Scientist: This site on the flagellar protein FliJ from Nitrospira mixes exposed hydrophobic side chains, charged groups and a loop with accessible backbone. How does a minibinder cover the greasy parts while satisfying the polar ones?

The target sequence is MKLDSLRKLRVQVQEALTMELAQATQELLSMEQRSNALEAQIQSDTSAYRIHTEQGLVIEALWEWQGRLDVQRAALIQARSAVGHLTEVWTSAHARLVEATQERKILERLLERQREAHDAELHRREQQAMDEAAGRMCQHPARRGVS

The starting binder, our first template, is MSEEERLRRERFIASYKEAFGLDDDEEIERYFRIQEEFERALSRARSEEERERIKERYIREYGEKSGIRLITREEAA

Folding the sequences together gives this model.
């Protein structure tokens, strides 16, 4: 009764942590994809920029290229910082789920031992009742005549 | 130097290294400072004639040292 209520609570906690881990995983993957896309964009735009510097640029075009790359690099730095933070969040969520799973398994083994003890007690009571019935017959053999 | 200016300088250096393969931070910082001084000079210019003189000076000083080919609007047309 009390242990079964605790078991249900631990299952609920484990399920909540599973959902937290799933959300953290999605957020981390999303930010990693953004970081990778920014890196690819910067690489492509840097190659185009270098070609234009060889062909010739008016000053305003130079500033537009430099500004674009600066904005992209600032965004990449922010994305990389977010990946670092989200990795920490993911690691914490993963560790909490592992701990909750272990706690549930410990409780399940206690419940199994409790069931085994109950079944063993029932078996002992059945065997004792059979032994007492047989013993009562053996204790009074003279009254039953022979032997 | 403010935190924002420091970060902008660091991003400029990183972008320059990636684009041109130059590995001399002091040289790249000189280009960054030249560009900043030029931008301030343009913001203070009082006439279109003064702006054009400032642009011509920048093309001469920066283009010769940076490896970036800067051209006038007439050349681009």
């Amino acid at each position: 009764m009390k242990l079964d209520s605790l078991r249900k609570l631990r299952v609920q906690v484990q399920e909540a942590l599973t959902m937290e881990l799933a959300q953290a995983t999605q957020e981390l993957l999303s930010m990693e994809q953004r970081s990778n896309a920014l890196e690819a964009q910067i690489q492509s735009d840097t190659s185009a920029y270098r070609i234009h510097t060889e062909q010739g640029l008016v000053i305003e075009a130079l500033w537009e290229w430099q500004g674009r790359l600066d904005v992209q690099r600032a965004a990449l730095i922010q994305a990389r910082s977010a990946v670092g933070h989200l990795t920490e969040v993911w690691t914490s969520a993963h560790a909490r789920l592992v701990e909750a799973t272990q706690e549930r398994k410990i409780l399940e083994r206690l419940l199994e031992r409790q069931r085994e003890a109950h079944d063993a007690e029932l078996h002992r009571r059945e065997q004792q009742a059979m032994d007492e019935a047989a013993g009562r017959m053996c204790q009074h053999p003279a009254r039953r005549g022979v032997s | 130097m403010s935190e924002e200016e420091r970060l902008r300088r660091e991003r400029f250096i990183a972008s320059y290294k990636e684009a041109f393969g130059l590995d001399d931070d002091e040289e790249i910082e000189r280009y960054f400072r030249i560009q900043e001084e030029f931008e301030r000079a343009l913001s203070r210019a009082r006439s279109e004639e003064e702006r054009e003189r400032i642009k011509e000076r920048y093309i001469r000083e920066y283009g010769e040292k940076s490896g970036i080919r800067l051209i006038t609007r007439e050349e681009a047309a």

Colleague: Every structure and outcome here is computed, with no affinity measurement behind it. Substitutions always refer to the binder.

Scientist: Take F12H+A19D. Phe12 grazes target Gln66, and Ala19 rests on target Tyr49. How does the interaction change?

Colleague: It is predicted to be greatly diminished, with no reliable pose. A carboxylate may be costly to bury against tyrosine, though losing Phe12 could also matter.

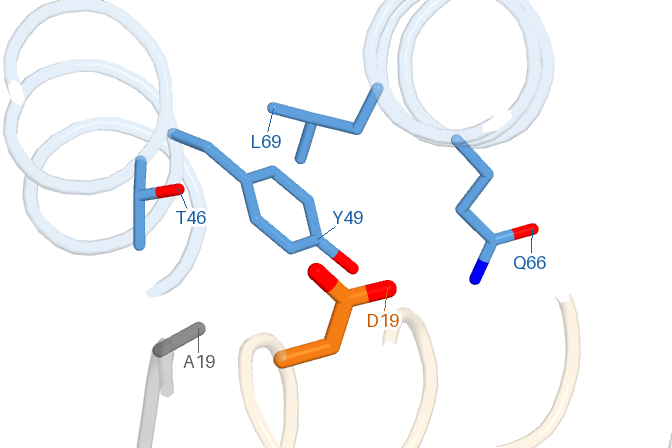
A19D overlaid on the template's pose near target Tyr49, with the old side chain gray, the new orange and target residues blue, as in all close-ups. The close-ups each come from a single predicted structure, whose polar contacts are dashed; the text follows the consensus of the predictions, so the two can differ.

Scientist: In F12A+F38A+E39N+L70Q, Phe38 lies against target Ile59 and Trp63, and Leu70 against target Leu57 and Leu62. Phe12 and Glu39 brush target Gln66 and Trp63, respectively. Is binding preserved?

Colleague: No, predicted binding falls sharply, and the placement is uncertain. Stripping so much hydrophobic surface probably undermines the packing.

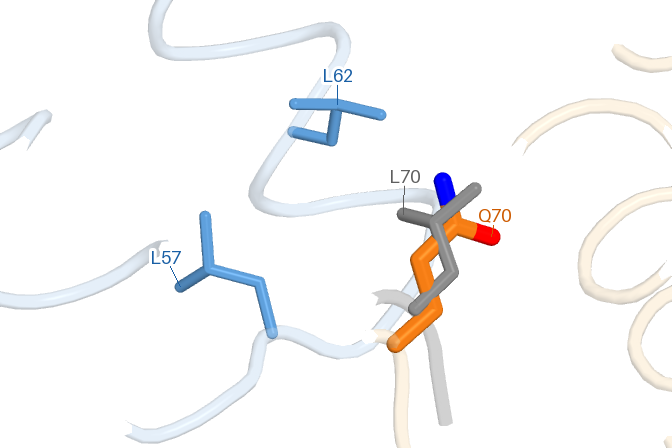
L70Q beside target Leu57 and Leu62.

Scientist: R8Q+F38W changes Arg8, which skims target Asp70, and Phe38, on target Ile59 and Trp63. Will it bind worse?

Colleague: Yes, far worse in the prediction, without a dependable pose. Tryptophan may be too bulky, but its effect isn't separated from the lost charge.

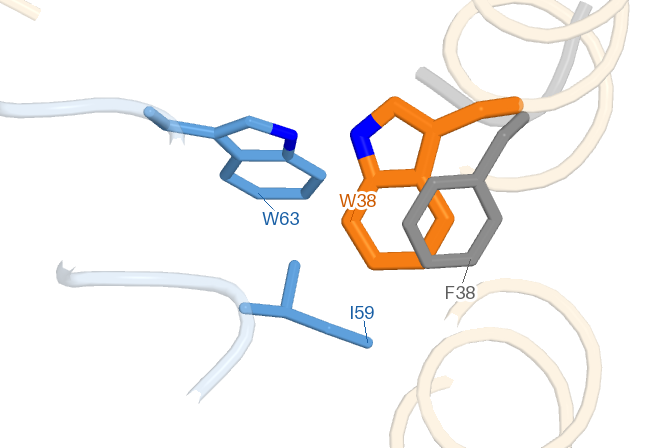
F38W overlaid on the template's pose near target Ile59 and Trp63.

Scientist: What does R11A+S15D do? Arg11 forms a salt bridge with target Asp70 and lies along target Arg73, Ala74 and Ile77. Ser15 hydrogen-bonds to that arginine.

Colleague: The modelled interaction is much weaker, its geometry unresolved. Alanine cannot bridge or reach as far, and the new aspartate may repel target Asp70.

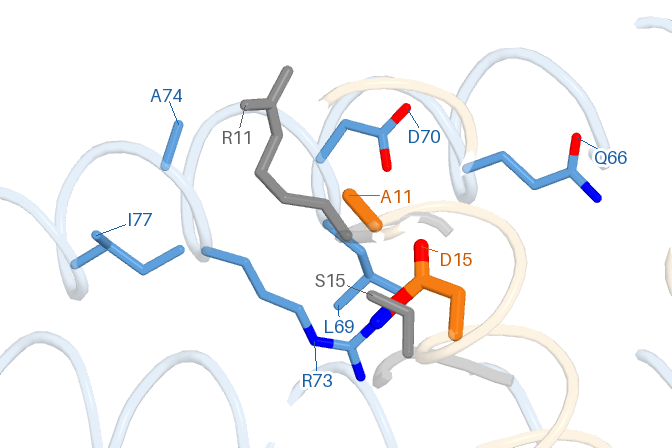
R11A and S15D near target Asp70, Arg73 and Ile77.

Scientist: Consider E18L+E49A+R69K+I71K. Glu18 touches target Thr46 and pairs with target Arg73, while Glu49 has no steady contact. Arg69 and Ile71 run along the target's loop around Gly56, both making backbone hydrogen bonds to target Leu57. Does binding survive?

Colleague: It is predicted to drop steeply, with no trustworthy pose. Leucine cannot hydrogen-bond to target Arg73, which is one possible cause.

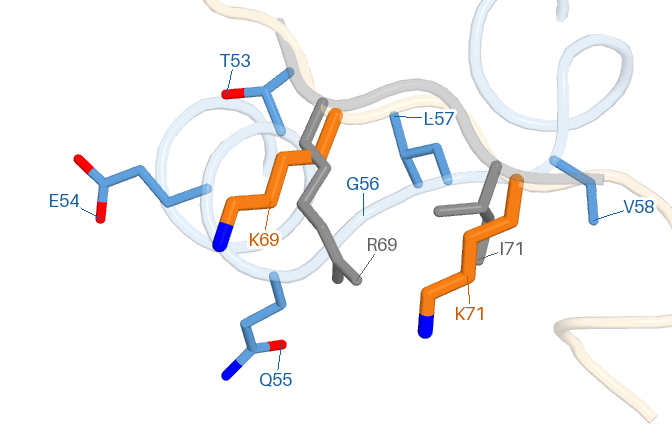
R69K and I71K along target Thr53 to Val58.

Scientist: E18F+I59V replaces Glu18, the partner of target Arg73, and shortens binder Ile59, which touches the target's own Ile59. Is this one weaker?

Colleague: Yes, plainly weaker by prediction, and its pose is doubtful. Losing a polar partner and trimming a hydrophobic contact could each contribute.

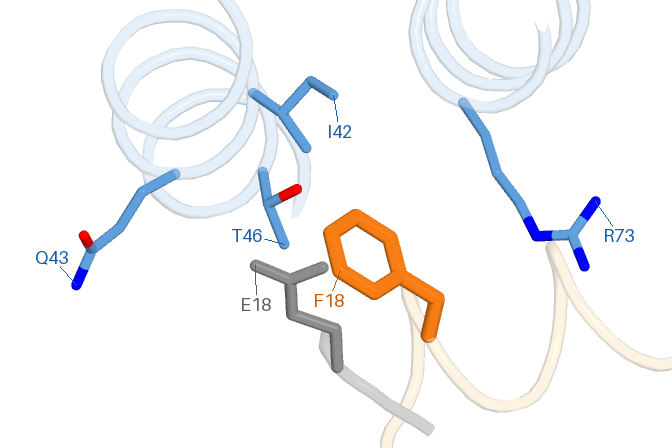
E18F near target Gln43, Thr46 and Arg73.

Scientist: E18T+F38L+R73E+A76Y alters Glu18 by target Arg73 and Phe38 on target Ile59 and Trp63. Binder Arg73 forms a salt bridge with target Glu60, and Ala76 grazes target Val58. What happens?

Colleague: The computed interaction is greatly reduced, and no clear pose emerges. Glutamate may repel target Glu60, and threonine may fall short of target Arg73.

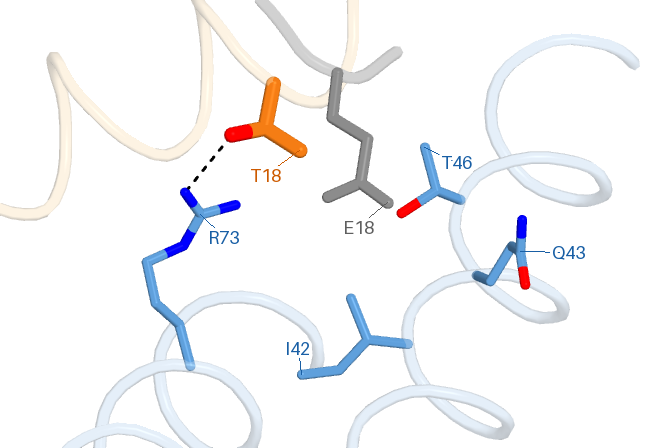
E18T near target Gln43, Thr46 and Arg73.

Scientist: E18P+R73Y replaces the binder's salt-bridge partners for target Arg73 and Glu60. Is binding retained?

Colleague: No, it is expected to be far weaker, with uncertain docking. Neither replacement is charged, and proline probably disrupts the first helix.

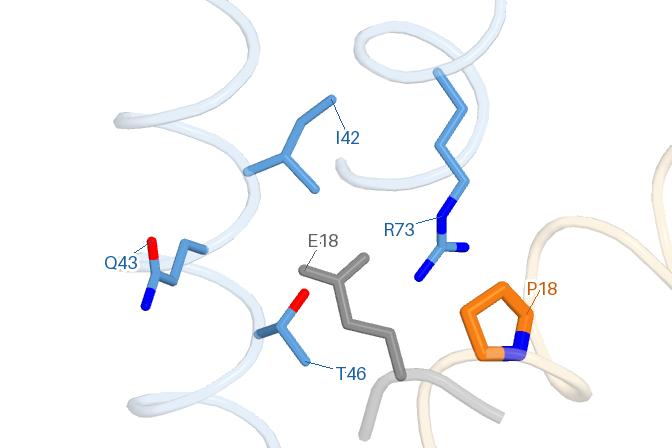
E18P near target Thr46 and Arg73.

Scientist: In K55A+L70Y, Lys55 lies on target Ile59 and pairs with target Glu60, while Leu70 contacts target Leu57 and Leu62. Does binding suffer?

Colleague: Yes, heavily in the model, which finds no convincing pose. Alanine gives up both reach and charge, and tyrosine may crowd the target's leucines.

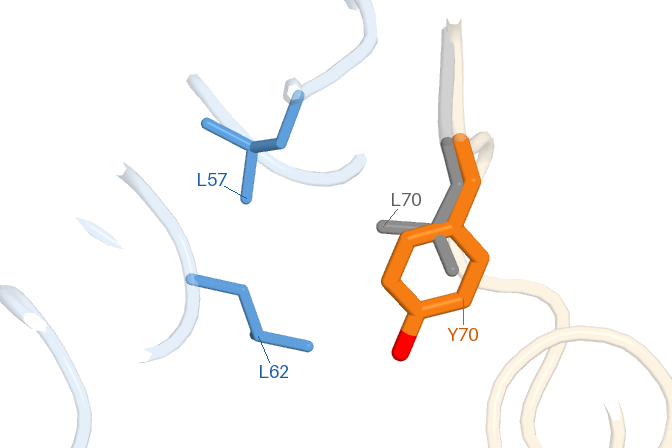
L70Y beside target Leu57 and Leu62.

Scientist: R8A+R11K+T72I+R73I changes Arg11 and binder Arg73, which pair with target Asp70 and Glu60, respectively. Arg8 skims target Asp70, and Thr72 target Val58. How is the interaction affected?

Colleague: It is predicted to be severely diminished, leaving the pose undefined. Less positive charge near the target's acids may be responsible, and lysine may not reproduce Arg11's broad contact.

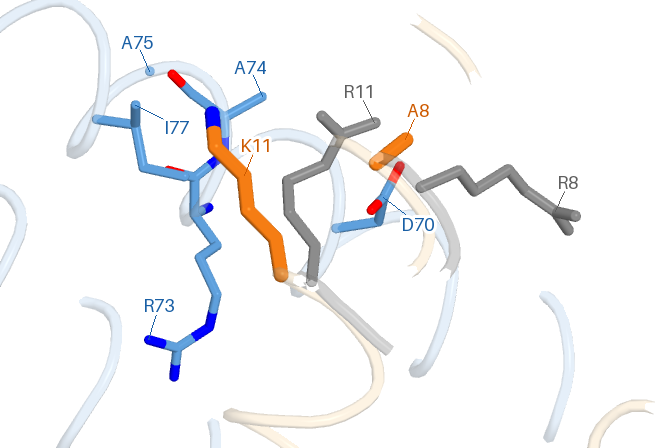
R11K and R8A overlaid on the template's pose near target Asp70, Arg73 and Ile77.

Scientist: In S15N+I71K, Ser15 hydrogen-bonds to target Arg73. Ile71 touches target Gly56, Leu57 and Val58, with a backbone bond to the leucine. Is binding preserved?

Colleague: Preserved and greatly improved, by prediction, so this becomes the template. Asn15 keeps the bond to target Arg73, adds one to the backbone of target Leu69, and packs against both. Lys71 loses side-chain packing on target Leu57 and Val58 but keeps the backbone bond and the Gly56 contact. The longer reach of the asparagine amide plausibly explains the gain, though neither substitution appears alone.

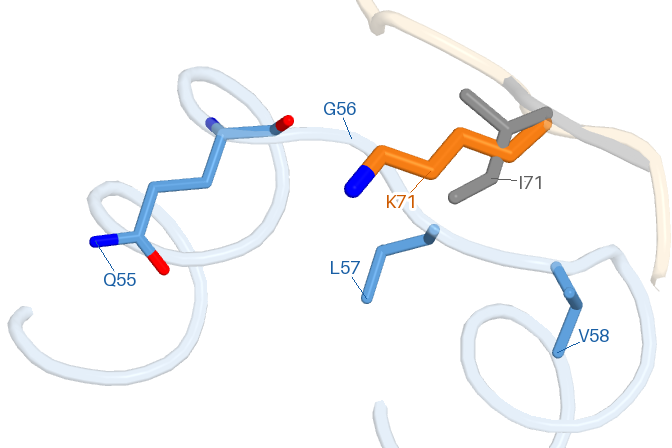
I71K beside target Gly56, Leu57 and Val58.

Scientist: Consider R8Y+Q35S+G67N+R69A. Arg8 brushes target Asp70, Gln35 hydrogen-bonds to target Gln66, and Gly67 has no steady contact. Arg69 touches target Gly56 and bonds through its backbone to target Thr53 and Leu57. Will it bind worse?

Colleague: Yes, predicted binding is far below the new template's, with no secure pose. Alanine can still make backbone bonds, so the earlier contacts don't settle why. Replacing glycine might strain the binder's loop.

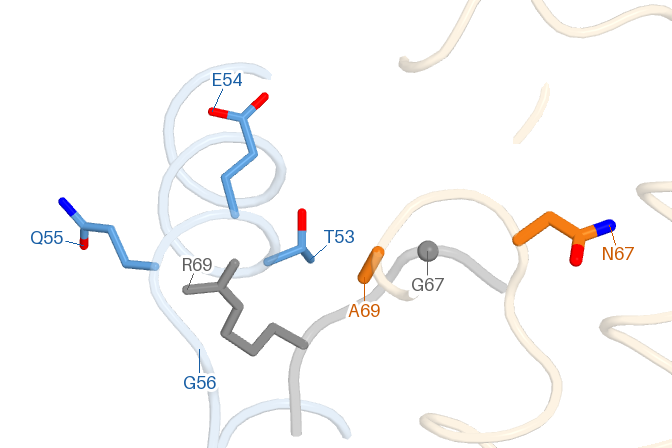
R69A and G67N overlaid on the template's pose near target Thr53 to Gly56.

Scientist: What about L70K+R73M? Leu70 sits on target Leu57 and Leu62, and binder Arg73 pairs with target Glu60.

Colleague: The modelled interaction weakens greatly, and the placement is unreliable. The pattern looks mismatched, with a charge facing leucines and a nonpolar chain facing an acid.

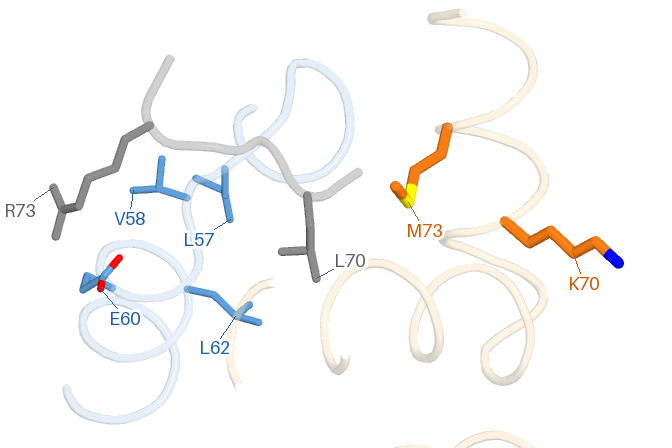
L70K and R73M overlaid on the template's pose near target Leu57, Glu60 and Leu62.

Scientist: R11F+F38L+I68M+R69H changes Arg11, paired with target Asp70, and Phe38, on target Ile59 and Trp63. Ile68 rests on target Thr53 and Leu62, and Arg69 bonds to the backbone of target Thr53 and Leu57. Does binding hold?

Colleague: No, it is predicted to be much reduced. Phe11 and Leu38 keep the packing partners, but the salt bridge goes. Met68 only grazes target Tyr49 and Leu62, and His69 retains just the Leu57 bond. Asn15 trades its bond to target Leu69 for one to Asp70, and binder Glu18 and Tyr58 lose packing contacts. That suggests loosening across the interface.

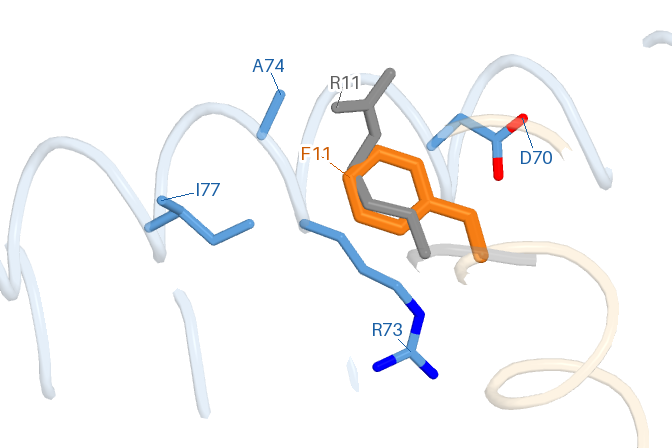
R11F near target Asp70, Arg73, Ala74 and Ile77.

Scientist: In E18Q+Y58F+R69K+R73K, Glu18 touches target Thr46 and pairs with target Arg73. Tyr58 rests on target Ile59, Arg69 follows the target's loop, and binder Arg73 pairs with target Glu60. Is binding worse?

Colleague: No, it is predicted to be plainly better, making this the template. Gln18 hydrogen-bonds to target Gln43 and Arg73 and still touches Thr46. Phe58 contacts target Leu62 as well as Ile59, and Lys69 keeps the backbone bonds. Lys73 only brushes target Val58 and Glu60, and Asn15 stops packing on target Arg73. An amide that both donates and accepts hydrogen bonds, plus wider hydrophobic contact, may outweigh the lost salt bridges.

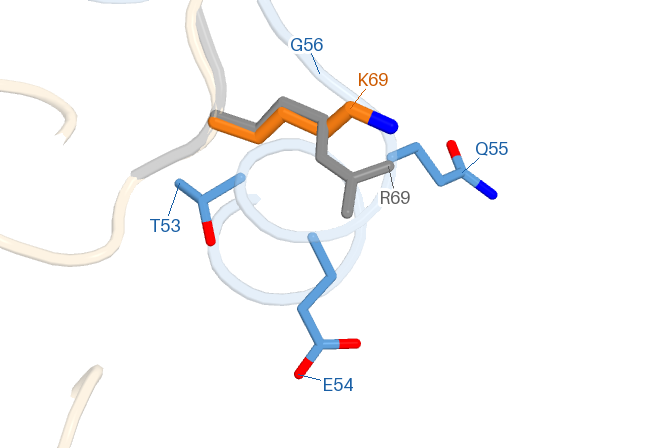
R69K along target Thr53 to Gly56.

Scientist: Take Q18H+A19M+Q35F+K55L. Gln18 bonds to target Gln43 and Arg73, Ala19 touches target Tyr49, Gln35 bonds to target Gln66, and Lys55 pairs with target Glu60. How does the interaction respond?

Colleague: It is expected to diminish greatly, with no credible pose. Several polar contacts are disturbed together, and methionine may not fit where alanine sits.

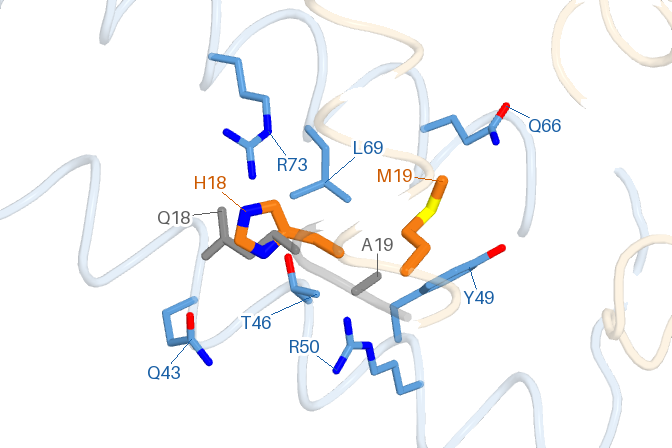
Q18H and A19M near target Gln43, Tyr49 and Arg73.

Scientist: In Q35M+K71R, Gln35 hydrogen-bonds to target Gln66, while Lys71 touches target Gly56 and bonds to the backbone of target Leu57. Is binding preserved?

Colleague: Yes, essentially preserved in the prediction, and the template stays. Met35 packs against target Gln66 instead, Arg71 adds a backbone bond to target Ile59, and Asn15 packs on target Arg73 again. However, Ile68 loses target Leu62, and Lys69 loses target Thr53 and Gly56. The gains and losses seem to cancel.

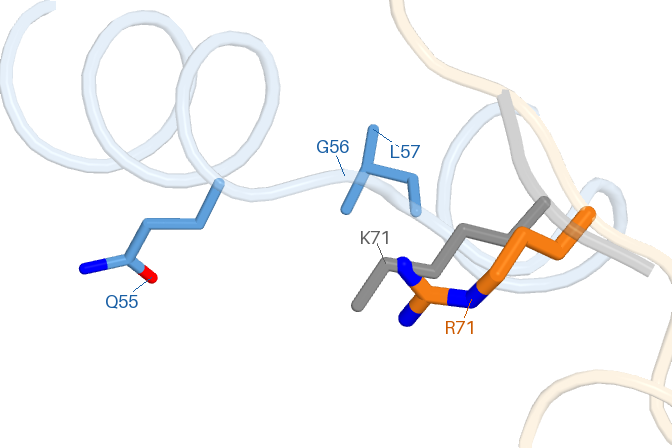
K71R beside target Gln55, Gly56 and Leu57.

Scientist: Which design is best overall?

Colleague: The one carrying S15N+E18Q+Y58F+R69K+I71K+R73K. It is predicted to bind far better than the start, with a confidently modelled interface.

Its sequence is MSEEERLRRERFIANYKQAFGLDDDEEIERYFRIQEEFERALSRARSEEERERIKERFIREYGEKSGIKLKTKEEAA

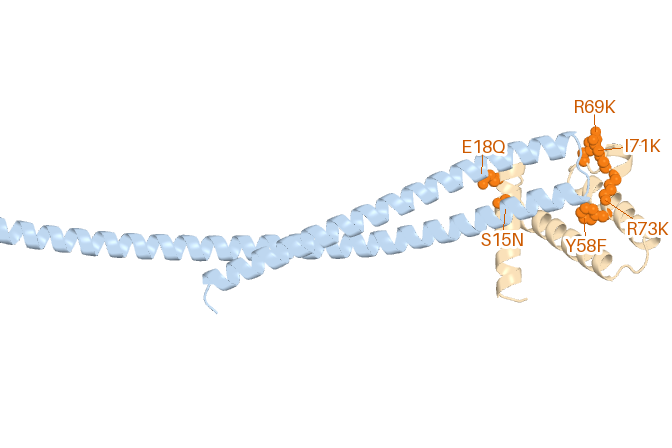
The final complex, with the target pale blue, the binder pale orange and side chains that differ from the start as orange spheres.

Scientist: So what does this target want from a binder?

Colleague: On the first helix, the predictions favor Arg11 against target Asp70, and amides at 15 and 18 that hydrogen-bond to target Arg73 while reaching target Leu69 and Gln43. Small Ala19 and aromatic Phe20 cover target Tyr49.

They also favor hydrophobic cover for target Leu57, Ile59, Leu62 and Trp63, supplied by binder Phe38, Leu42, Phe58, Ile59, Ile68 and Leu70, with Lys55 pairing with target Glu60. Binder positions 69 and 71 hold the target's loop mainly through backbone bonds and accept lysine or arginine. Position 35 tolerates glutamine or methionine, and 73 does best when positively charged.

The predictions argue against nonpolar residues or proline at 18, polar or bulky ones at 70, and replacing Arg11, Ala19, Phe38 or Lys55. Every variant combines substitutions, so each preference is an inference. R69K and I71K, for instance, appear in both a much weaker predicted binder and the best one.